Client: Which surface of the target, a polyketide cyclase/dehydrase/lipid transport protein from Promicromonospora, does this two-helix minibinder cover?

Target: MAHAYRTAARVDAPADVVWRLLSDVEGMPGWTRSMTRVSIVDGDGLAVGTRVEIEQPGLPRATWEVDGLTDGRSFSWSSSSPGVRTGAAHLVTPQPGAGSDGGEACDVTLVVAQSGMLAGLTNLALGPRVRELVDTELAGLVAAAERAAGRRTAPPEA

Starting binder: NKKYSKTELEEMKEFLKLMMKFFLELVEDNGKYSDKKVKKIMKAFFKAFKELEELEEEDEEEEED

Here is the predicted structure of the unmutated complex.
Amino acid sequence: MAHAYRTAARVDAPADVVWRLLSDVEGMPGWTRSMTRVSIVDGDGLAVGTRVEIEQPGLPRATWEVDGLTDGRSFSWSSSSPGVRTGAAHLVTPQPGAGSDGGEACDVTLVVAQSGMLAGLTNLALGPRVRELVDTELAGLVAAAERAAGRRTAPPEA
Amino acid sequence: NKKYSKTELEEMKEFLKLMMKFFLELVEDNGKYSDKKVKKIMKAFFKAFKELEELEEEDEEEEED
Repeated sequence: MAHAYRTAARVDAPADVVWRLLSDVEGMPGWTRSMTRVSIVDGDGLAVGTRVEIEQPGLPRATWEVDGLTDGRSFSWSSSSPGVRTGAAHLVTPQPGAGSDGGEACDVTLVVAQSGMLAGLTNLALGPRVRELVDTELAGLVAAAERAAGRRTAPPEA
Repeated sequence: NKKYSKTELEEMKEFLKLMMKFFLELVEDNGKYSDKKVKKIMKAFFKAFKELEELEEEDEEEEED
């Protein structure tokens, strides 16, 4: 049985600004509170097959493997625990002319899904925390990208 | 019918213990879980342990032959 959570936001920044934040995976703790440490343990940068150790507040530390990448647009990674496989995807869609200054904005979608014999129990017990952390990641990304693009003056809520 | 190895079943039981530990820490830290919800989830953990033990016993019987 699979369990999925999806969240999305319009980001008032060019897609390449958002992508630079996402693709520097070891730098993610600098703009989101949803990850306290991200370390590449095998591989070179964001590439299919790269393995990354991630620590998140209130969740067990886990190793994730990048299993999908479309440069500038999306990446996915997955983690396997006994009885549970968790996958997550980051999608960036440019929106020409949608920015506050008449330039480019983008839409960002984050997805997390769990499957396996123990996924239902994991979602019941830890799902609220997982969803909170995904929301925190998106909010931090929006705030950081809009600052980098010069389109935000308020501090991020993440 | 998915068949789990003895090692996979034991690893699943250890992972359930880890999830239960993190769940209880979340309950203590933020109070977003009612007492009724905590009890329901703990019952689900114990039920899952029992189901894994039953699968493990079935595999042991097959191996003894």

Consultant: A largely nonpolar patch formed by a helical stretch and neighboring loops. Structures and outcomes here are computed, so every verdict reflects a predicted interface, not a measured affinity.

Client: Take binder swaps E11->D, M20->L, K32->L and I41->T. E11 touches target P82, I41 meets target L124 and A125, and the others lack steady contacts.

Consultant: This variant ranks better and becomes the best design so far, with all its swaps carried forward. D11 and T41 keep the old contacts, while L32 reaches target P128 and R129. That added nonpolar packing may help, though no swap is isolated.

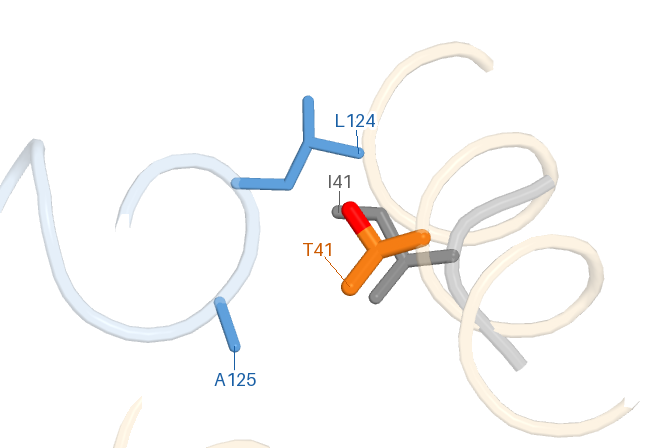
Binder swap I41->T beside target L124 and A125, with the old side chain gray, the new orange and target residues blue. Each close-up shows one of several predicted models, with close polar atoms joined by dashes; the discussion ignores those that don't recur across predictions.

Client: What about M19->L, F22->L, L26->W and L32->D? In the first helix, M19 touches target L121, T122 and L126; F22, target G58, L59 and P60; and L26, target G58 and R129. L32 has its P128 and R129 contacts.

Consultant: It ranks far worse. W26 keeps its partners, but L19 loses target L121, L22 retains only P60, and D32 disengages. Thinner packing probably costs it.

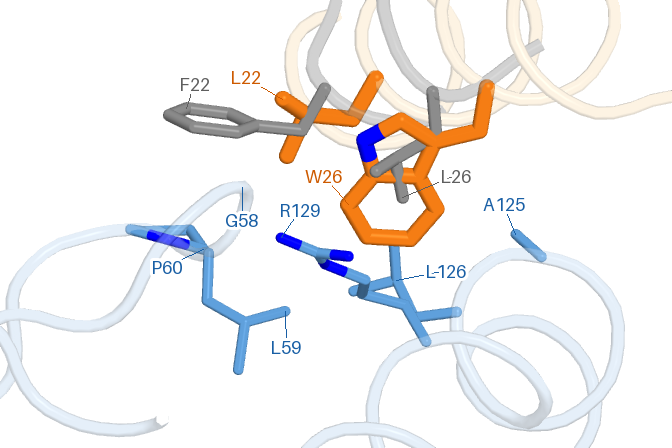
L26->W and F22->L near target G58, L59, P60 and R129.

Client: And L16->F, L32->Y and Y33->H? L16 contacts target L118 and L121. In the binder's loop, L32 meets target P128 and R129, while Y33 touches A125 and P128 and hydrogen-bonds to A125's backbone.

Consultant: These are predicted to diminish binding sharply. No reliable pose emerges, so crowding by the new rings is only a guess.

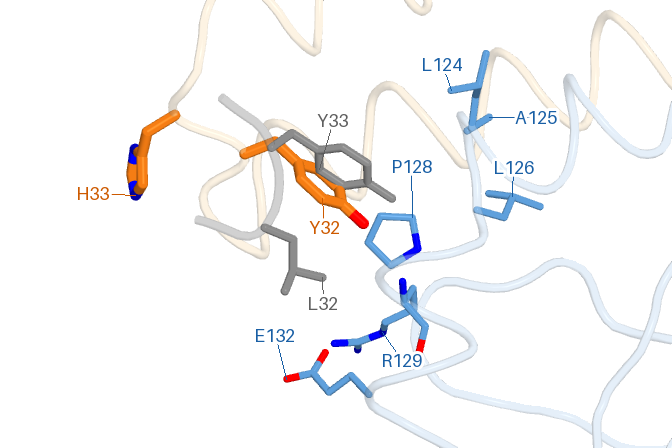
Y33->H and L32->Y overlaid on the earlier pose, near target A125, P128 and R129.

Client: Suppose those loop residues around target P128 change through L32->A and Y33->L, with E51->V at a position lacking steady contact?

Consultant: The variant ranks worse. Both loop positions let go, and V51 merely grazes target M117. Alanine likely lacks the reach, and leucine's side chain cannot hydrogen-bond.

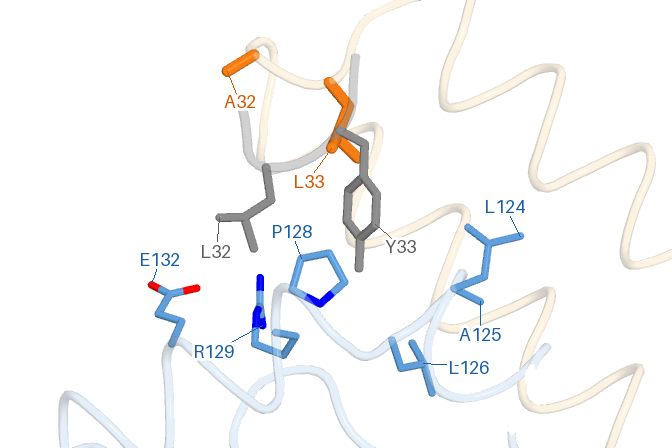
Y33->L and L32->A near target A125, P128 and R129.

Client: How about M12->A, A44->V and A48->R? M12 lies against target P82, G83, M117 and L118. In the second helix, both alanines brush target L121, and A44 also L124.

Consultant: Predicted binding is greatly diminished. V44 and R48 now press on target L121, R48 also on L118, but A12 only skims P82. Removing methionine plausibly leaves a hollow between the target's loops and helix.

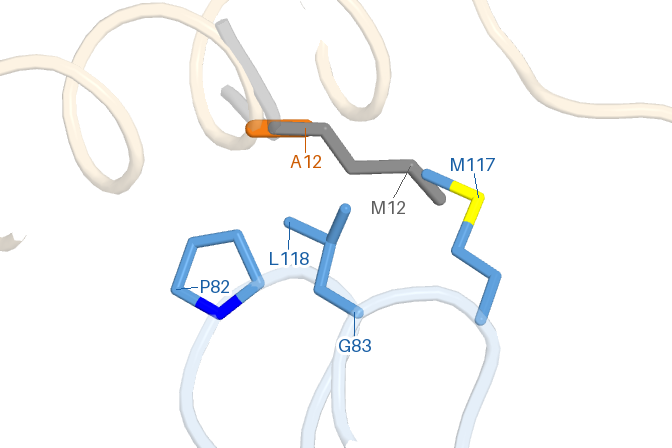
M12->A near target P82, G83, M117 and L118.

Client: Consider M19->V, F23->H and Y33->F. M19 spans target L121, T122 and L126, F23 rests on target A125, and Y33 bonds to its backbone.

Consultant: That ranks worse. V19 retains only target L126. H23 gains a hydrogen bond to A125's backbone, but binder F33 and L32 both disengage, suggesting that tyrosine's hydroxyl helps seat the loop.

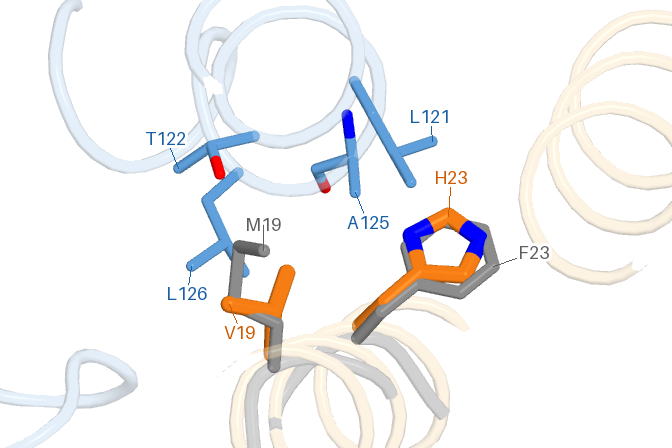
M19->V and F23->H near target L121, T122, A125 and L126.

Client: What of F15->Y, L26->A and N30->D? F15 covers target S81, P82 and V84, L26 meets target G58 and R129, and N30 grazes R129.

Consultant: They are predicted to diminish binding. Y15 keeps its partners and D30 forms a salt bridge with target R129, but A26 hardly reaches that arginine. Lost packing, or burying the new hydroxyl, may outweigh the charge pair.

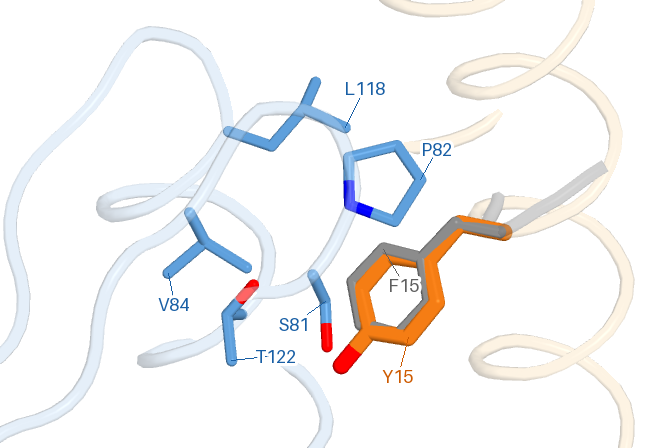
F15->Y near target S81, P82 and V84.

Client: And M12->W, M19->L, T41->R and E51->I? The methionines flank the target's helix at L118 and L126, T41 touches target L124 and A125, and E51 has no steady partner.

Consultant: This ranks much worse, without a trustworthy pose. Tryptophan and arginine may be too bulky for those places.

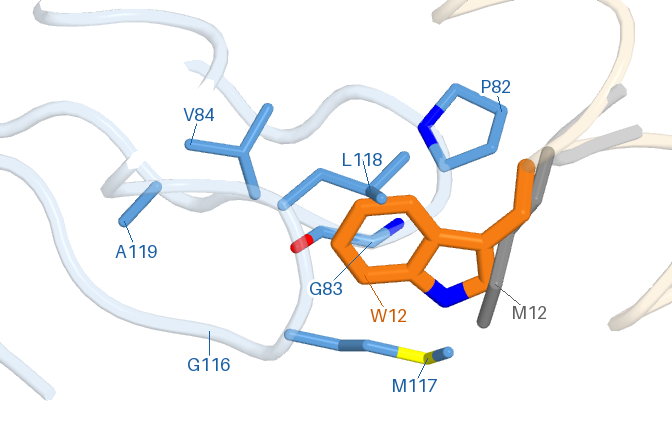
M12->W overlaid on the earlier pose, near target P82, G83, M117 and L118.

Client: How do F23->M, A48->G and L55->I fare? F23 contacts target A125, while A48 and L55 just brush target L121 and M117, respectively.

Consultant: The ranking is essentially unchanged, and the swaps are not kept. Each new residue preserves the old contact, so methionine seems an adequate nonpolar cover for target A125.

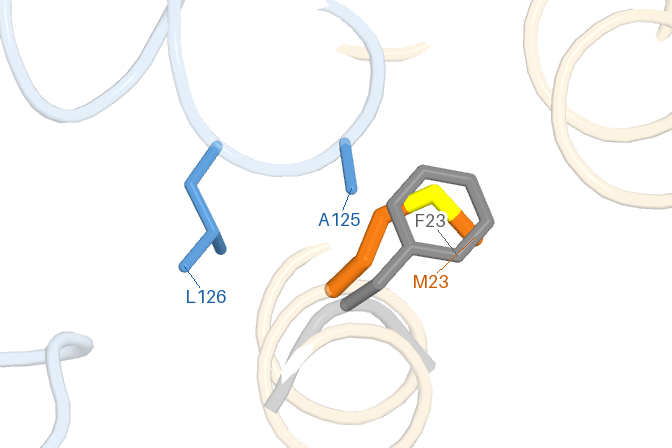
F23->M near target A125 and L126.

Client: What about F23->I, F45->W and A48->G? Both phenylalanines touch target A125, F45 also meets target L121, and A48 grazes L121.

Consultant: Modelled binding diminishes steeply, and the placement is uncertain. The previous variant tolerates G48, which points toward branched I23 or oversized W45.

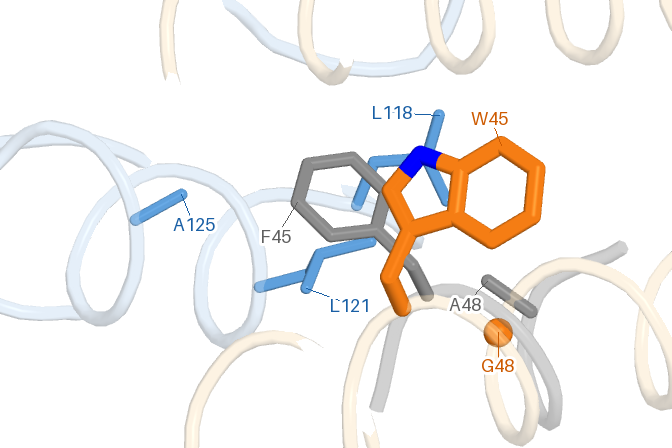
F45->W and A48->G near target L118, L121 and A125.

Client: Take F22->P, Y33->L and T41->E. F22 covers target G58 through P60, Y33 bonds to target A125, and T41 touches L124 and A125.

Consultant: It ranks far worse, with no dependable pose. Proline likely disrupts the binder's helix, and glutamate would bring charge against nonpolar target residues.

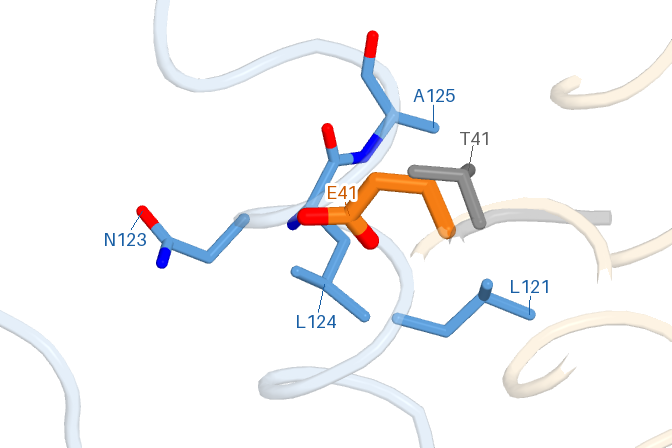
T41->E overlaid on the earlier pose, near target L124 and A125.

Client: And F22->W, F23->L, L26->I and L32->F? The old residues run across the target from P60 and G58 to A125, P128 and R129.

Consultant: The prediction is sharply diminished binding and no credible pose. Everything stays hydrophobic, so shape may matter, but no contacts are available to explain it.

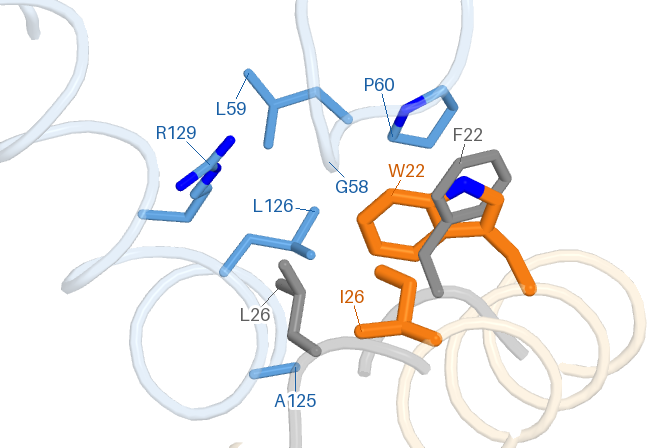
F22->W and L26->I near target G58, L59, P60 and R129.

Client: Then M12->I, F22->E and A48->L? M12 sits between target P82 and L118, F22 covers target G58 through P60, and A48 brushes L121.

Consultant: This ranks far worse, and its pose is unresolved. Isoleucine may lack methionine's flexible reach, and glutamate offers no flat face for the target's loop.

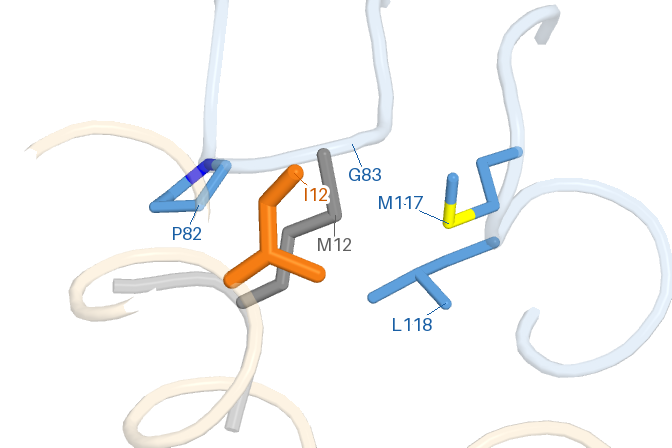
M12->I near target P82, G83, M117 and L118.

Client: What about N1->S, M19->V and F22->H? N1 has no steady contact, M19 touches target L121, T122 and L126, and F22 covers target G58 through P60.

Consultant: Together they are predicted to boost binding, and all carry forward into the best design so far. S1 stays free, V19 touches only target L126, and H22 keeps phenylalanine's partners. A smaller, polar ring may suit that loop's backbone, but the contacts don't explain the gain, and V19 also appears in a variant that ranks worse.

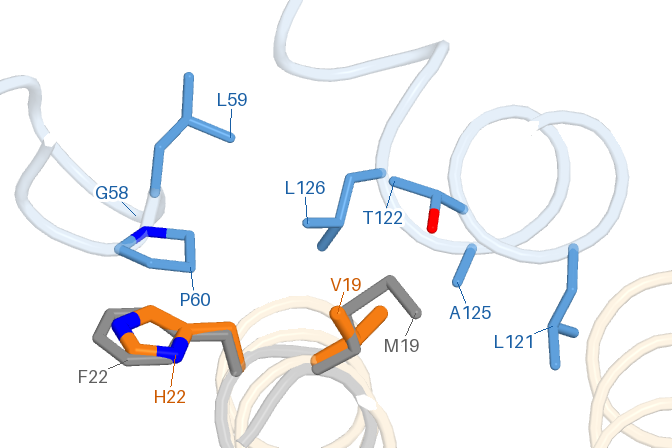
F22->H and M19->V near target G58, L59, P60 and L126.

Client: From there, F15->L, L18->V, H22->F and L52->P? F15 covers target S81, P82 and V84, L18 and H22 share target P60, and L52 skims M117.

Consultant: It ranks much worse and cannot be placed reliably. F22 is compatible with earlier poses, so suspicion falls more on the shrunken side chains or a helix-breaking proline.

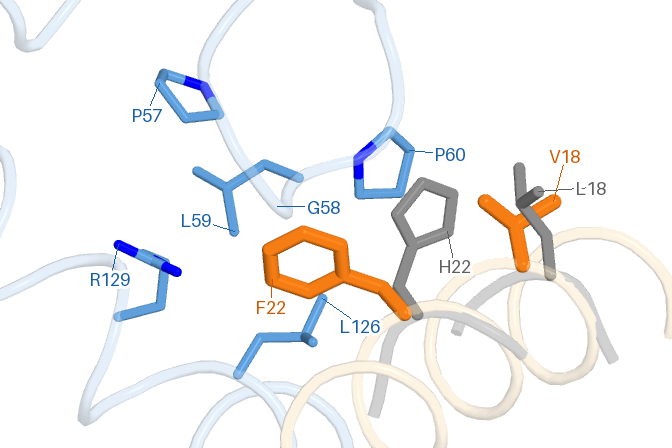
H22->F and L18->V overlaid on the earlier pose, near target G58, L59 and P60.

Client: And F15->I, K37->R and T41->L? F15 lies on target S81, P82 and V84; K37 and T41 contact target L124, and T41 also A125.

Consultant: Binding is predicted to diminish greatly, with no convincing pose. Losing the broad ring over target P82 is again a possible cause.

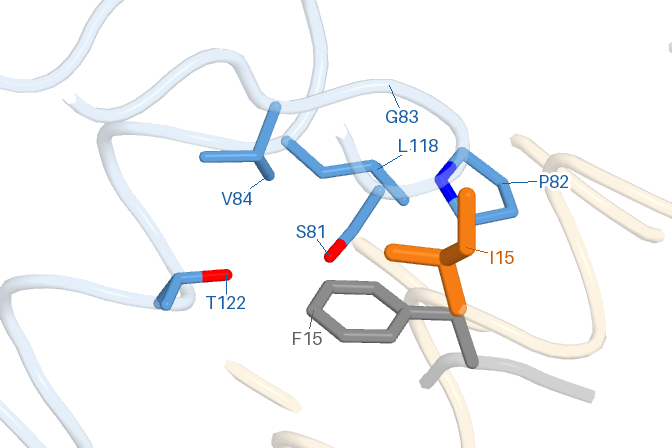
F15->I overlaid on the earlier pose, near target S81, P82 and V84.

Client: How about Y33->W, K40->Q and A44->I? Y33 bonds to target A125, K40 leans on target L124, and A44 brushes L121 and L124.

Consultant: This ranks far worse. I44 contacts target L121, but W33 and Q40 disengage, while binder L32 loses P128 and K37 loses L124. Extra bulk may pry this end away.

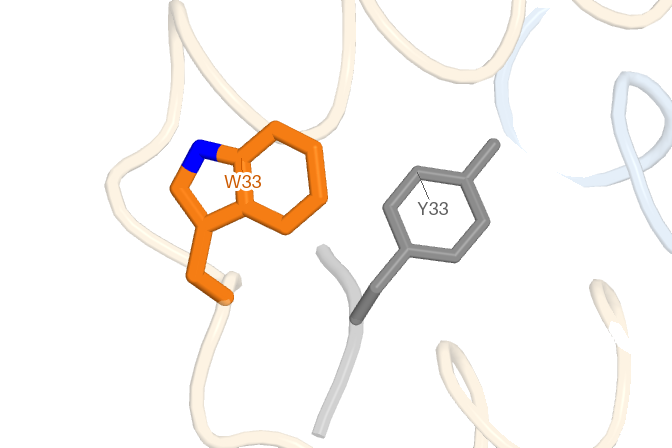
Y33->W, with the old binder laid onto the new pose.

Client: What of H22->N, K37->A, A44->P and L52->V? H22 covers target G58 through P60, K37 touches target L124, A44 grazes L121 and L124, and L52 skims M117.

Consultant: These are predicted to diminish binding substantially. N22 keeps its partners and adds a hydrogen bond to target L59's backbone, but A37 and V52 lose contact. Proline probably distorts the second helix too.

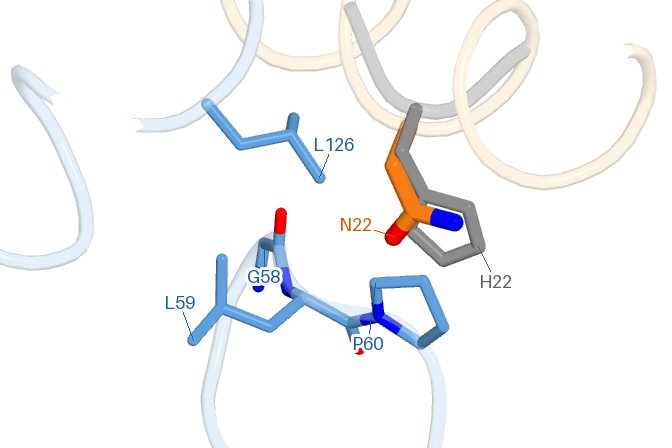
H22->N near target G58, L59 and P60.

Client: Which design comes out best overall?

Consultant: The one carrying N1->S, E11->D, M19->V, M20->L, F22->H, K32->L and I41->T. It ranks better than the start, with a confidently predicted interface.

Its sequence: SKKYSKTELEDMKEFLKLVLKHFLELVEDNGLYSDKKVKKTMKAFFKAFKELEELEEEDEEEEED

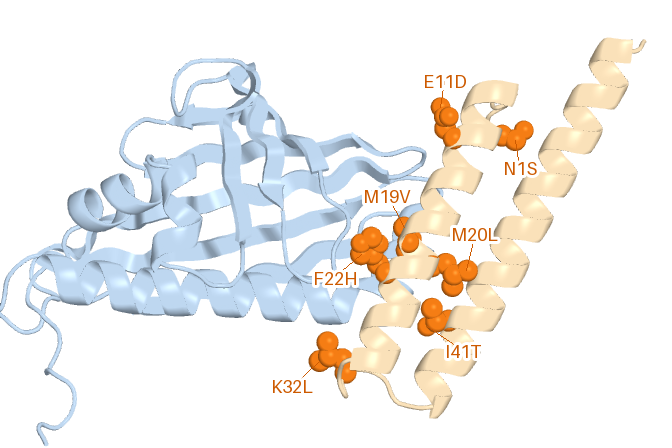
The whole final complex, with the target pale blue, the binder pale orange and side chains differing from the start as orange spheres.

Client: So what does this target want from a binder?

Consultant: With the caution that swaps come in groups, the predictions favor flexible, nonpolar M12 between target P82 and L118, aromatic F15 over target P82 and V84, and a modest ring such as H22 against target G58 through P60. They favor nonpolar binder L16, V19, F23 and F45 along the target's helix, with compact side chains at 41 and 44. Around target A125, P128 and R129, they favor binder L26, L32 and Y33, with tyrosine's hydrogen bond to the target backbone. They argue against prolines within the binder's helices, tryptophan at the interface, charge at 41, and giving up packing for an added hydrogen bond or salt bridge.